# Mutating a minibinder against a MaoC-like domain protein

The target is a bacterial MaoC-like domain-containing protein.

Target sequence: MALKKTNADMGPLKLTYDDFKVGYKGSFTKSVTERDNDMFGELSGDMNPIHFDDAVGRKLGFKGRVSNGFVQESRIAAALIETFGSDDTIVVALEKNTRFLKPVYMDDEITATVEVVGRVPALRALKIKAGCVNGDGEQVVATNMTIIIVSPK

Starting binder sequence: MPVELEVELKKEDDYEVVITRRQGDVETIIIIPLDDPDNVDYDLVRKVIRKLGFNPEEIEDNIAALKEML

Here is the predicted structure of the unmutated complex.
Amino acid sequence: MALKKTNADMGPLKLTYDDFKVGYKGSFTKSVTERDNDMFGELSGDMNPIHFDDAVGRKLGFKGRVSNGFVQESRIAAALIETFGSDDTIVVALEKNTRFLKPVYMDDEITATVEVVGRVPALRALKIKAGCVNGDGEQVVATNMTIIIVSPK
Amino acid sequence: MPVELEVELKKEDDYEVVITRRQGDVETIIIIPLDDPDNVDYDLVRKVIRKLGFNPEEIEDNIAALKEML
């Protein structure tokens, strides 16, 4: 390891706006854990009992408590960075529209996908179709976004 | 946990280069669309493999393997 070049030894990684053609896409898979859900409650102040009390979830027709929708949605932010981020690209979200389609439970596997479906070169903007699927392949989040690709000086 | 890299050429409706990084329960996949399998943007493929944290030897080994698929 000490005898091999690293990414730092190769200089900055230079992905650019022009690299991100329509059809360029990525995904990021990570389970939603009880810890994630608890941390989000603490972070946000959203202590809605539907997210913390299995009996409340079951009264509403769910299997038990459901993950806060923003937790599985946050996997889209990770997918954006994994797909577009580099030393020469900063991803800035300009707008999004999100629908929460199905419940997510503790320990569900979530795959977030982001795909370039349009470009506005004058604004260095990308139109993104994004979403999340669970381990059964069911869509649980659908999101349309506009992001800006900014190059740091 | 060991980090795994897989580079694949897939043809469903269109050709795609599929680059997968896997470590434990975390998986990242980047898909580069190909308009023409005879005109692959190998610079972009290299950049993506590097972005996923792989060294120059791993990059060039996978580029060579991809060229063999085409």

All structures and effects on binding described here are computed estimates, and none has been tested by experiment.

1. The first mutant changes the binder's isoleucine 30 to phenylalanine, leucine 52 to methionine and glutamate 57 to glycine. Predicted binding is greatly reduced. In the starting design, Ile30 rests against the target's Tyr24 and Thr83, and Glu57 forms a salt bridge with the target's Lys4. The mutant has no reliable bound structure to inspect. A crowding ring, a lost charge pair or a helix loosened by glycine could each contribute, and the starting design stays.

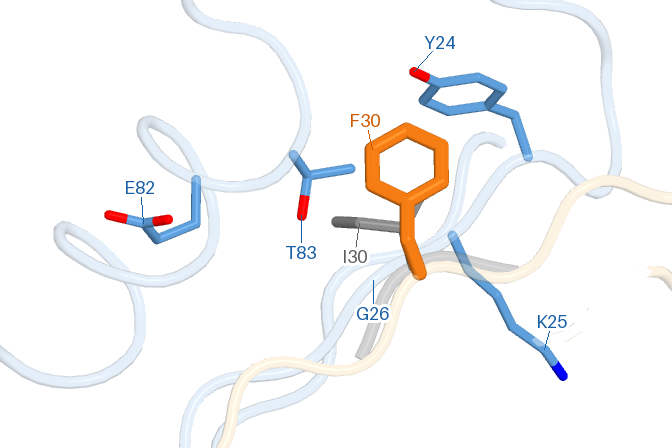
Isoleucine 30 to phenylalanine, with the old side chain in gray, the new one in orange and target residues, including Tyr24 and Thr83, in blue. Dashes in these pictures mark polar contacts in a single prediction; the description keeps to bonds found in a majority of the models.

2. Changing arginine 50 to leucine and glycine 53 to valine leaves predicted binding about unchanged. On the binder's first helix, Leu50 still lies against the target's Met10 and Leu13, but it cannot make arginine's hydrogen bond to the backbone of Gly11. Gains elsewhere, including a hydrogen bond from binder Thr28 to target Glu82, may offset that loss. Neither mutation is kept.

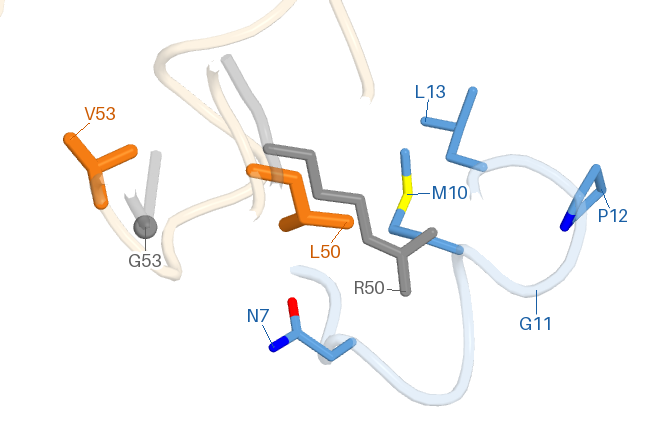
Arginine 50 to leucine and glycine 53 to valine, near the target's Asn7, Met10, Gly11 and Leu13.

3. With aspartate 25 to valine and isoleucine 32 to glutamate, computed binding goes down sharply. The binder's Asp25 sits in a loop at the fringe of the interface, while Ile32, on its third strand, leans on the target's Tyr24. The model cannot place this mutant with any certainty, so the cause is a guess, but a charged carboxylate seems a poor substitute for hydrocarbon beside that ring. Both mutations are dropped.

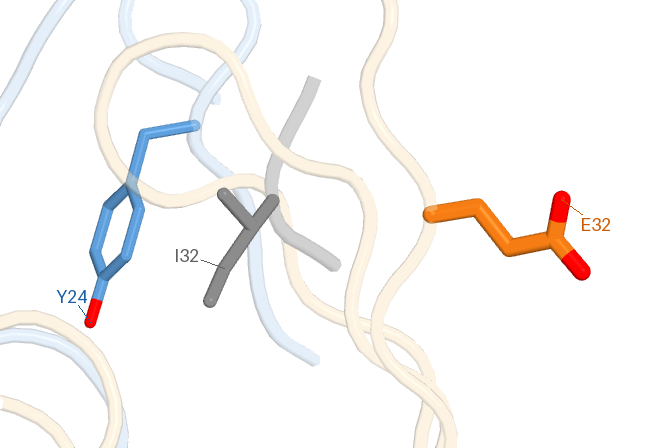
Isoleucine 32 to glutamate beside the target's Tyr24, with the mutant laid onto the earlier design's pose.

4. Next come glutamate 27 to lysine and isoleucine 31 to valine, and predicted binding is improved. Both positions lie on the third strand and keep their backbone hydrogen bonds, 27 with the target's Thr29 and 31 with its Lys25. Lys27 now also settles against Thr29, while the smaller Val31 still reaches Lys25. The added contact may help, though neither mutation is tested alone. This becomes the best design so far.

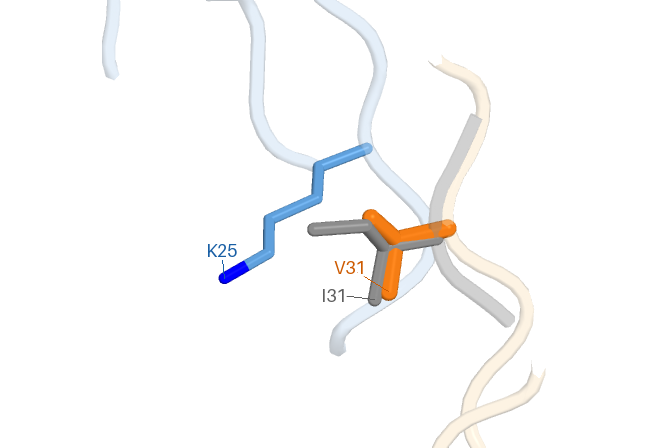
Isoleucine 31 to valine, next to the target's Lys25.

5. A mutant combining isoleucine 32 to threonine with asparagine 55 to leucine is far less likely to bind, by the model. The contacts explain little: Thr32 still meets the target's Tyr24, and loop position 55 only grazes the target before and after. Threonine may cover the ring less well than the larger, nonpolar isoleucine, or leucine may suit the loop poorly. The pair is discarded.

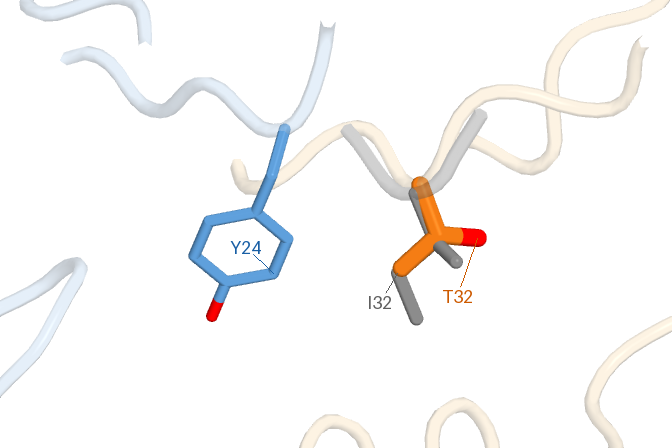
Isoleucine 32 to threonine, next to the target's Tyr24.

6. Valine 31 to glutamate, proline 33 to leucine and lysine 51 to leucine are together predicted to diminish binding. Glu31 gains a salt bridge with the target's Lys25, but Leu33 loses proline's close fit against target Gly23 and Tyr24. Leu51 has no amino group to replace lysine's hydrogen bonds to the target backbone at Ile81, Glu82 and Gly85. These losses plausibly outweigh the new charge pair, and nothing is carried forward.

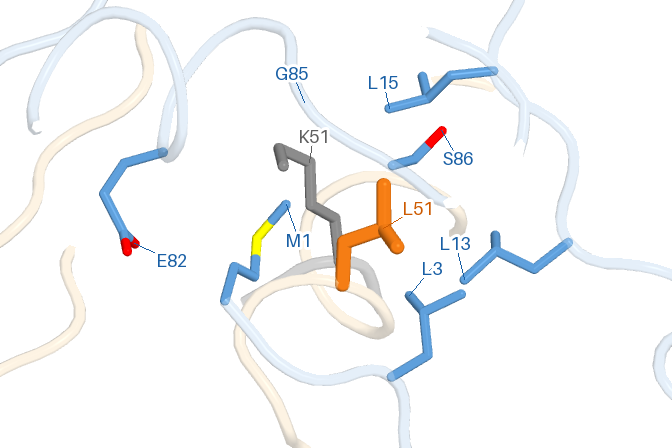
Lysine 51 to leucine, among target residues including Leu13, Leu15, Glu82, Gly85 and Ser86.

7. After threonine 28 to isoleucine and asparagine 55 to serine, computed binding goes up. On the third strand, Thr28 contacts the target's Glu82, whereas Ile28 reaches the target's Phe28 as well. Isoleucine keeps the branched shape that strands favor and offers the ring more nonpolar surface. That is a likely source of the gain, although Ser55, which makes no lasting target contact, could contribute indirectly. Both mutations join the best design so far.

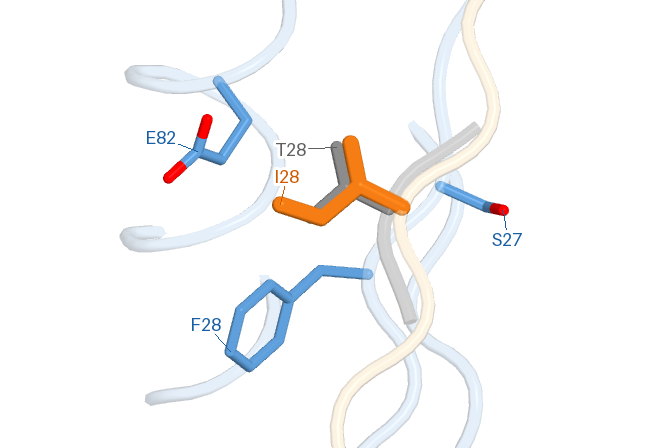
Threonine 28 to isoleucine, with the target's Ser27, Phe28 and Glu82.

8. The single mutation isoleucine 29 to valine comes out about level by the score. This position pairs with the target's Ser27 through backbone hydrogen bonding, which valine preserves, and that probably explains why a shorter side chain matters so little. Binder Lys27 no longer lies closely against target Thr29, at no evident cost. The best design so far keeps Ile29.

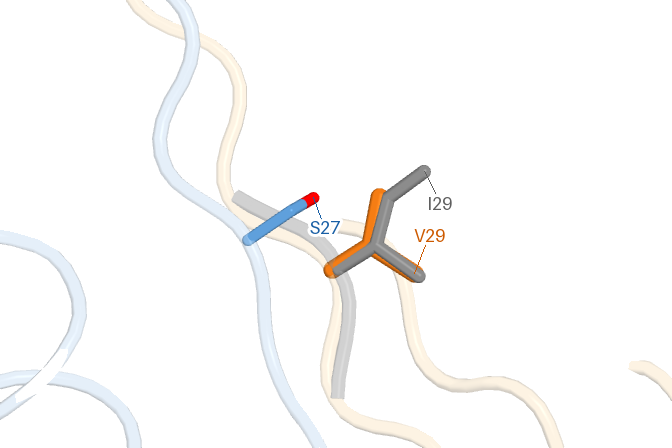
Isoleucine 29 to valine, beside the target's Ser27.

9. This mutant carries aspartate 25 to glycine, leucine 52 to glutamate and phenylalanine 54 to isoleucine, and it is inferior by the score. None of the original residues has much contact with the target. Elsewhere, binder Arg21 gains a salt bridge with target Glu82, while binder Val26 and Arg50 lose touch with target Lys30 and Met10, respectively. The harm may be indirect, through changes in the binder's own shape. All three are set aside.

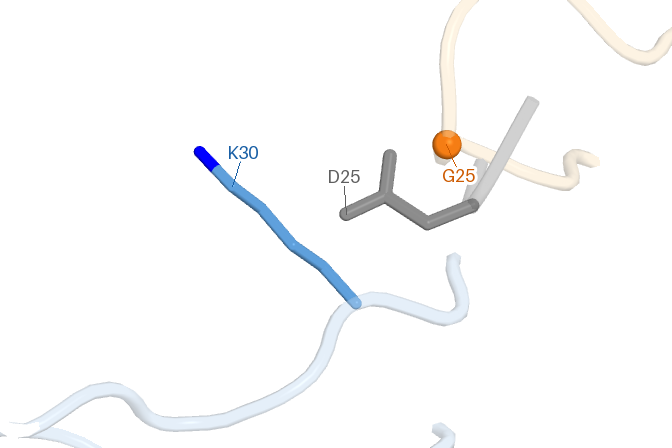
Aspartate 25 to glycine, near the target's Lys30.

10. On its own, glutamate 6 to lysine is predicted to boost binding. Position 6 is on the binder's first strand, and neither side chain makes a persistent contact with the target, so the contacts do not explain the gain. Reversing the charge might alter longer-range electrostatics or ease repulsion within this acidic binder. Lys6 is carried forward.

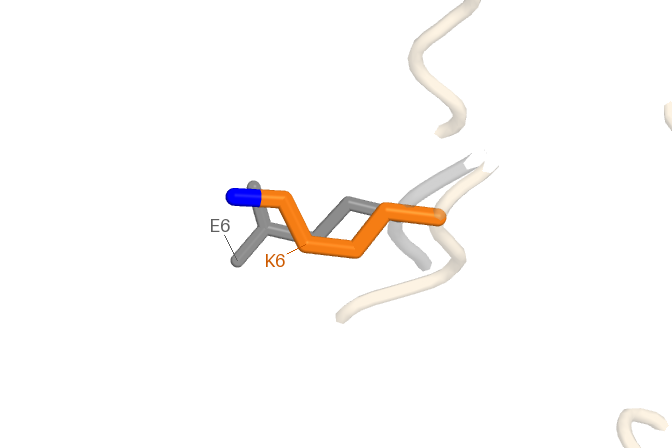
Glutamate 6 to lysine, with no target residue close enough to be drawn.

11. Mutating isoleucine 30 to threonine leaves predicted binding essentially unchanged. Thr30 stays against the target's Tyr24 but gives up isoleucine's contact with Thr83. This suggests that reaching Thr83 is dispensable, and that a smaller, more polar branched side chain can serve in the middle of the strand. With no clear gain, the best design so far retains Ile30.

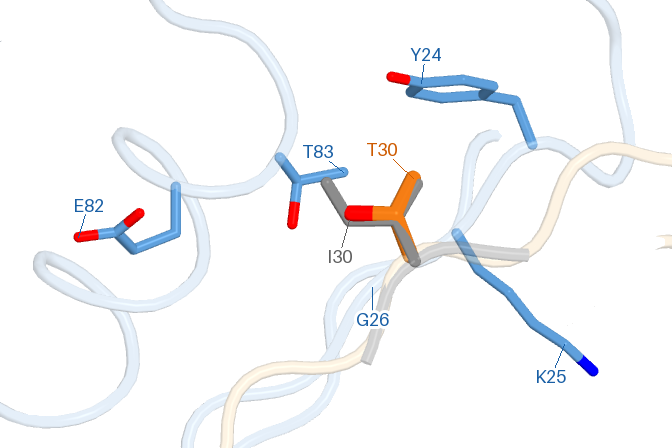
Isoleucine 30 to threonine, with target residues including Tyr24, Glu82 and Thr83.

12. Isoleucine 30 to tyrosine is paired with lysine 47 to valine, and computed binding goes down steeply. No dependable bound arrangement emerges. Before the change, Lys47 lies along the target's Leu13 and Leu15, hydrogen bonds to its Lys14 backbone and forms a salt bridge with its Asp19. Valine can supply neither polar interaction. Tyrosine may also be too bulky at position 30, like phenylalanine in the first mutant, but neither ring is tested alone. The mutant is rejected.

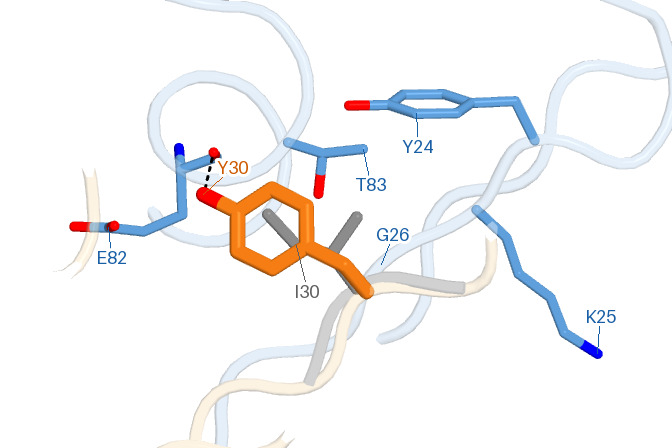
Isoleucine 30 to tyrosine, with target residues including Tyr24, Gly26 and Thr83.

13. With aspartate 25 to glutamate, aspartate 41 to glutamate and leucine 44 to serine, predicted binding is reduced. Locally the changes look helpful: Glu25 reaches the target's Lys30, position 41 no longer sits close to the like-charged target Asp19, and Ser44 hydrogen bonds to that aspartate. However, binder Arg50 loses its hydrogen bond to target Gly11, and binder Lys51 its snug fit with target Leu13 and Glu82. Removing leucine's bulk may reseat the helix unfavorably. None of the mutations is kept.

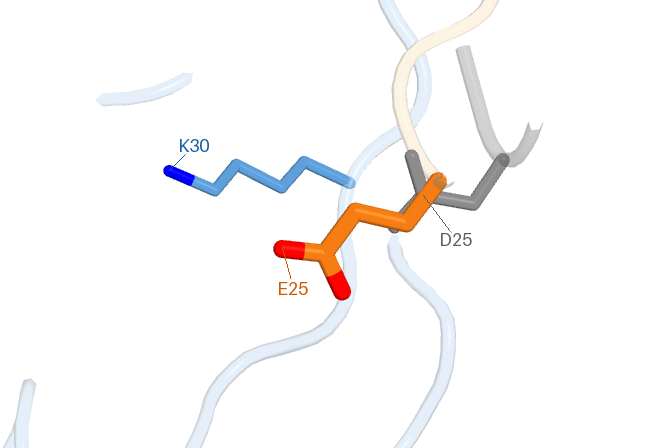
Aspartate 25 to glutamate, near the target's Lys30.

14. Valine 31 to leucine plus arginine 50 to lysine gives a mutant that is less likely to bind, by the model. Leu31 keeps valine's contacts with the target's Lys25. Lys50 only skims the target loop where arginine rests on Met10 and Leu13 and hydrogen bonds to the backbone of Gly11 and Pro12. Neighboring binder Lys51 also loses its hydrogen bond to target Ile81. Positive charge alone apparently does not replace arginine's broad, flat tip, and the pair is dropped.

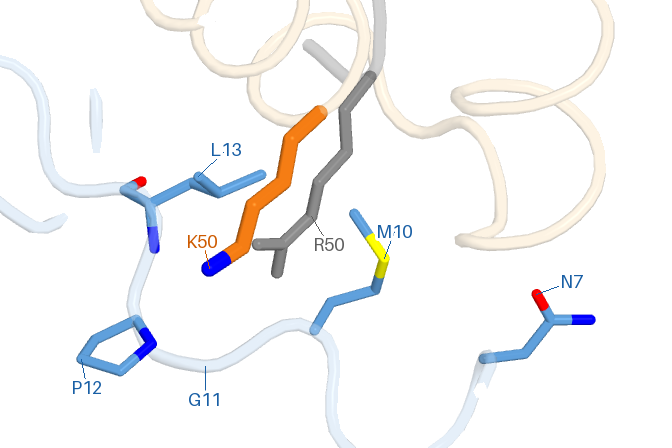
Arginine 50 to lysine, beside the target's Met10, Gly11, Pro12 and Leu13.

15. Isoleucine 28 to serine and proline 33 to histidine are predicted to diminish binding greatly. Ser28 hydrogen bonds to the target's Glu82 but no longer reaches its Phe28, and His33 stays beside target Gly23 but leaves Tyr24. The third strand thus loses contact with an aromatic ring toward each end, which a new polar bond seems unable to repay. The best design so far stands.

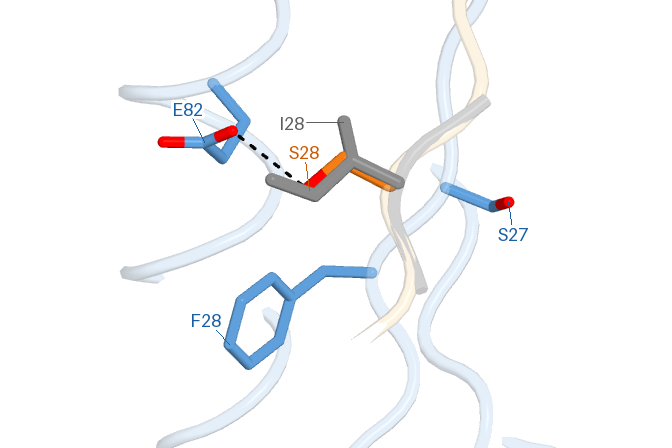
Isoleucine 28 to serine, with the target's Ser27, Phe28 and Glu82.

16. The combination of methionine 1 to proline, isoleucine 29 to valine and isoleucine 30 to threonine is superior by the score. Val29 preserves the backbone pairing with target Ser27, Thr30 touches target Tyr24 but not Thr83, and Pro1 has no stable target contact. The two strand mutations made little difference separately, so the gain may come from proline or from the combination, and the contacts do not settle which. All three are carried forward.

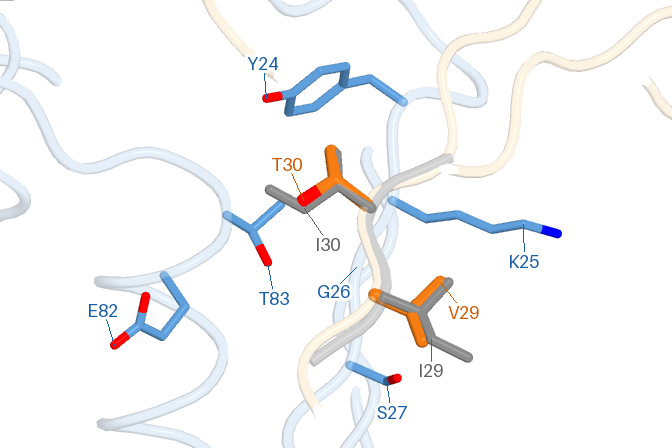
Isoleucine 30 to threonine and isoleucine 29 to valine, with target residues including Tyr24, Ser27 and Thr83.

17. With glutamate 16 to glycine, valine 26 to proline and lysine 47 to valine, computed binding goes down by a wide margin. Gly16 forfeits the salt bridge to target Lys25, although binder Asp14 picks one up. Val47 still touches target Leu15 but loses Leu13, the Lys14 hydrogen bond and the Asp19 salt bridge. Pro26 keeps target Phe28 but not Lys30. Glycine and proline also tend to destabilize strands, so several causes are plausible. The mutant is discarded.

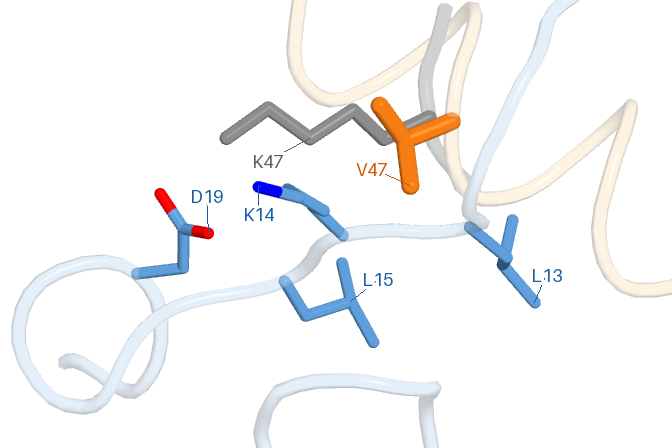
Lysine 47 to valine, with the target's Leu13, Lys14, Leu15 and Asp19.

18. Isoleucine 32 to valine comes with arginine 50 to lysine and phenylalanine 54 to arginine, and predicted binding is reduced. The shorter Val32 hardly reaches the target's Tyr24. Lys50 retains target Leu13 but loses Met10 and the hydrogen bonds to Gly11 and Pro12, while Arg54 lacks the bond that Phe54's backbone makes to target Asn7. A new salt bridge from binder Lys51 to target Glu82 appears insufficient to compensate, and these mutations are not adopted.

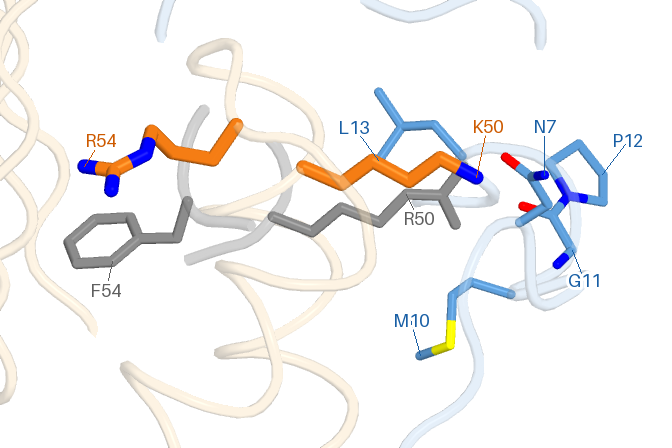
Arginine 50 to lysine and phenylalanine 54 to arginine, near target residues including Asn7, Met10 and Leu13.

The best design overall is mutant 16, which has a confidently modeled interface and greatly improved predicted binding compared with the start. Its new residues are Pro1, Lys6, Lys27, Ile28, Val29, Thr30, Val31 and Ser55.

Final binder sequence: PPVELKVELKKEDDYEVVITRRQGDVKIVTVIPLDDPDNVDYDLVRKVIRKLGFSPEEIEDNIAALKEML

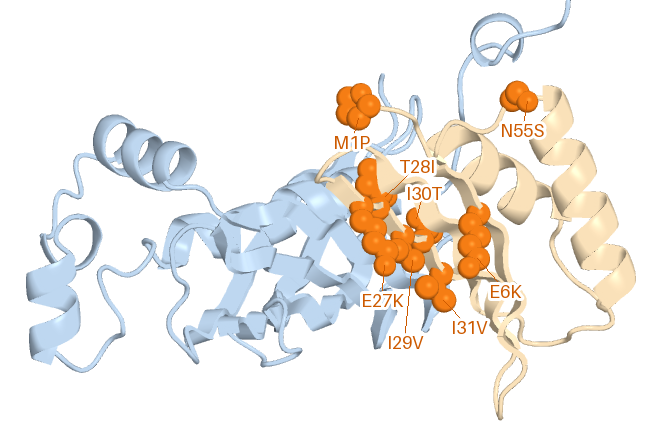
The whole final complex, with the target in pale blue, the binder in pale orange and the side chains that differ from the start as orange spheres.

Against this target, the predictions favor a binder strand whose positions 27, 29 and 31 pair with the target backbone at Thr29, Ser27 and Lys25. That pairing survives several side chain changes, and the best design uses lysine, valine and valine. Around it, nonpolar residues cover the target's rings: binder Val26 and Ile28 on Phe28, and binder Ile32 and Pro33 on Tyr24. Position 30 accepts a branched residue, either isoleucine or threonine.

On the binder's first helix, the predictions favor long, basic side chains that lie along the target's Met10, Leu13 and Leu15 and hydrogen bond to its backbone. These are Lys47, Arg50 and Lys51, although leucine at 50 is tolerated in one mutant. Salt bridges from binder Lys47 to target Asp19 and from binder Glu16 to target Lys25 add to the interface, and away from it lysine is preferred to glutamate at binder position 6.

The predictions disfavor binders with aromatic rings at 30, serine at 28, shorter or polar residues at 32, lysine at 50, or replacements for Pro33, Lys47 or Lys51. Each of these warnings comes from mutants with several changes, so the blame on any single residue is an inference. Across those mutants, a new salt bridge or hydrogen bond repeatedly fails to rescue predicted binding when existing contacts are lost.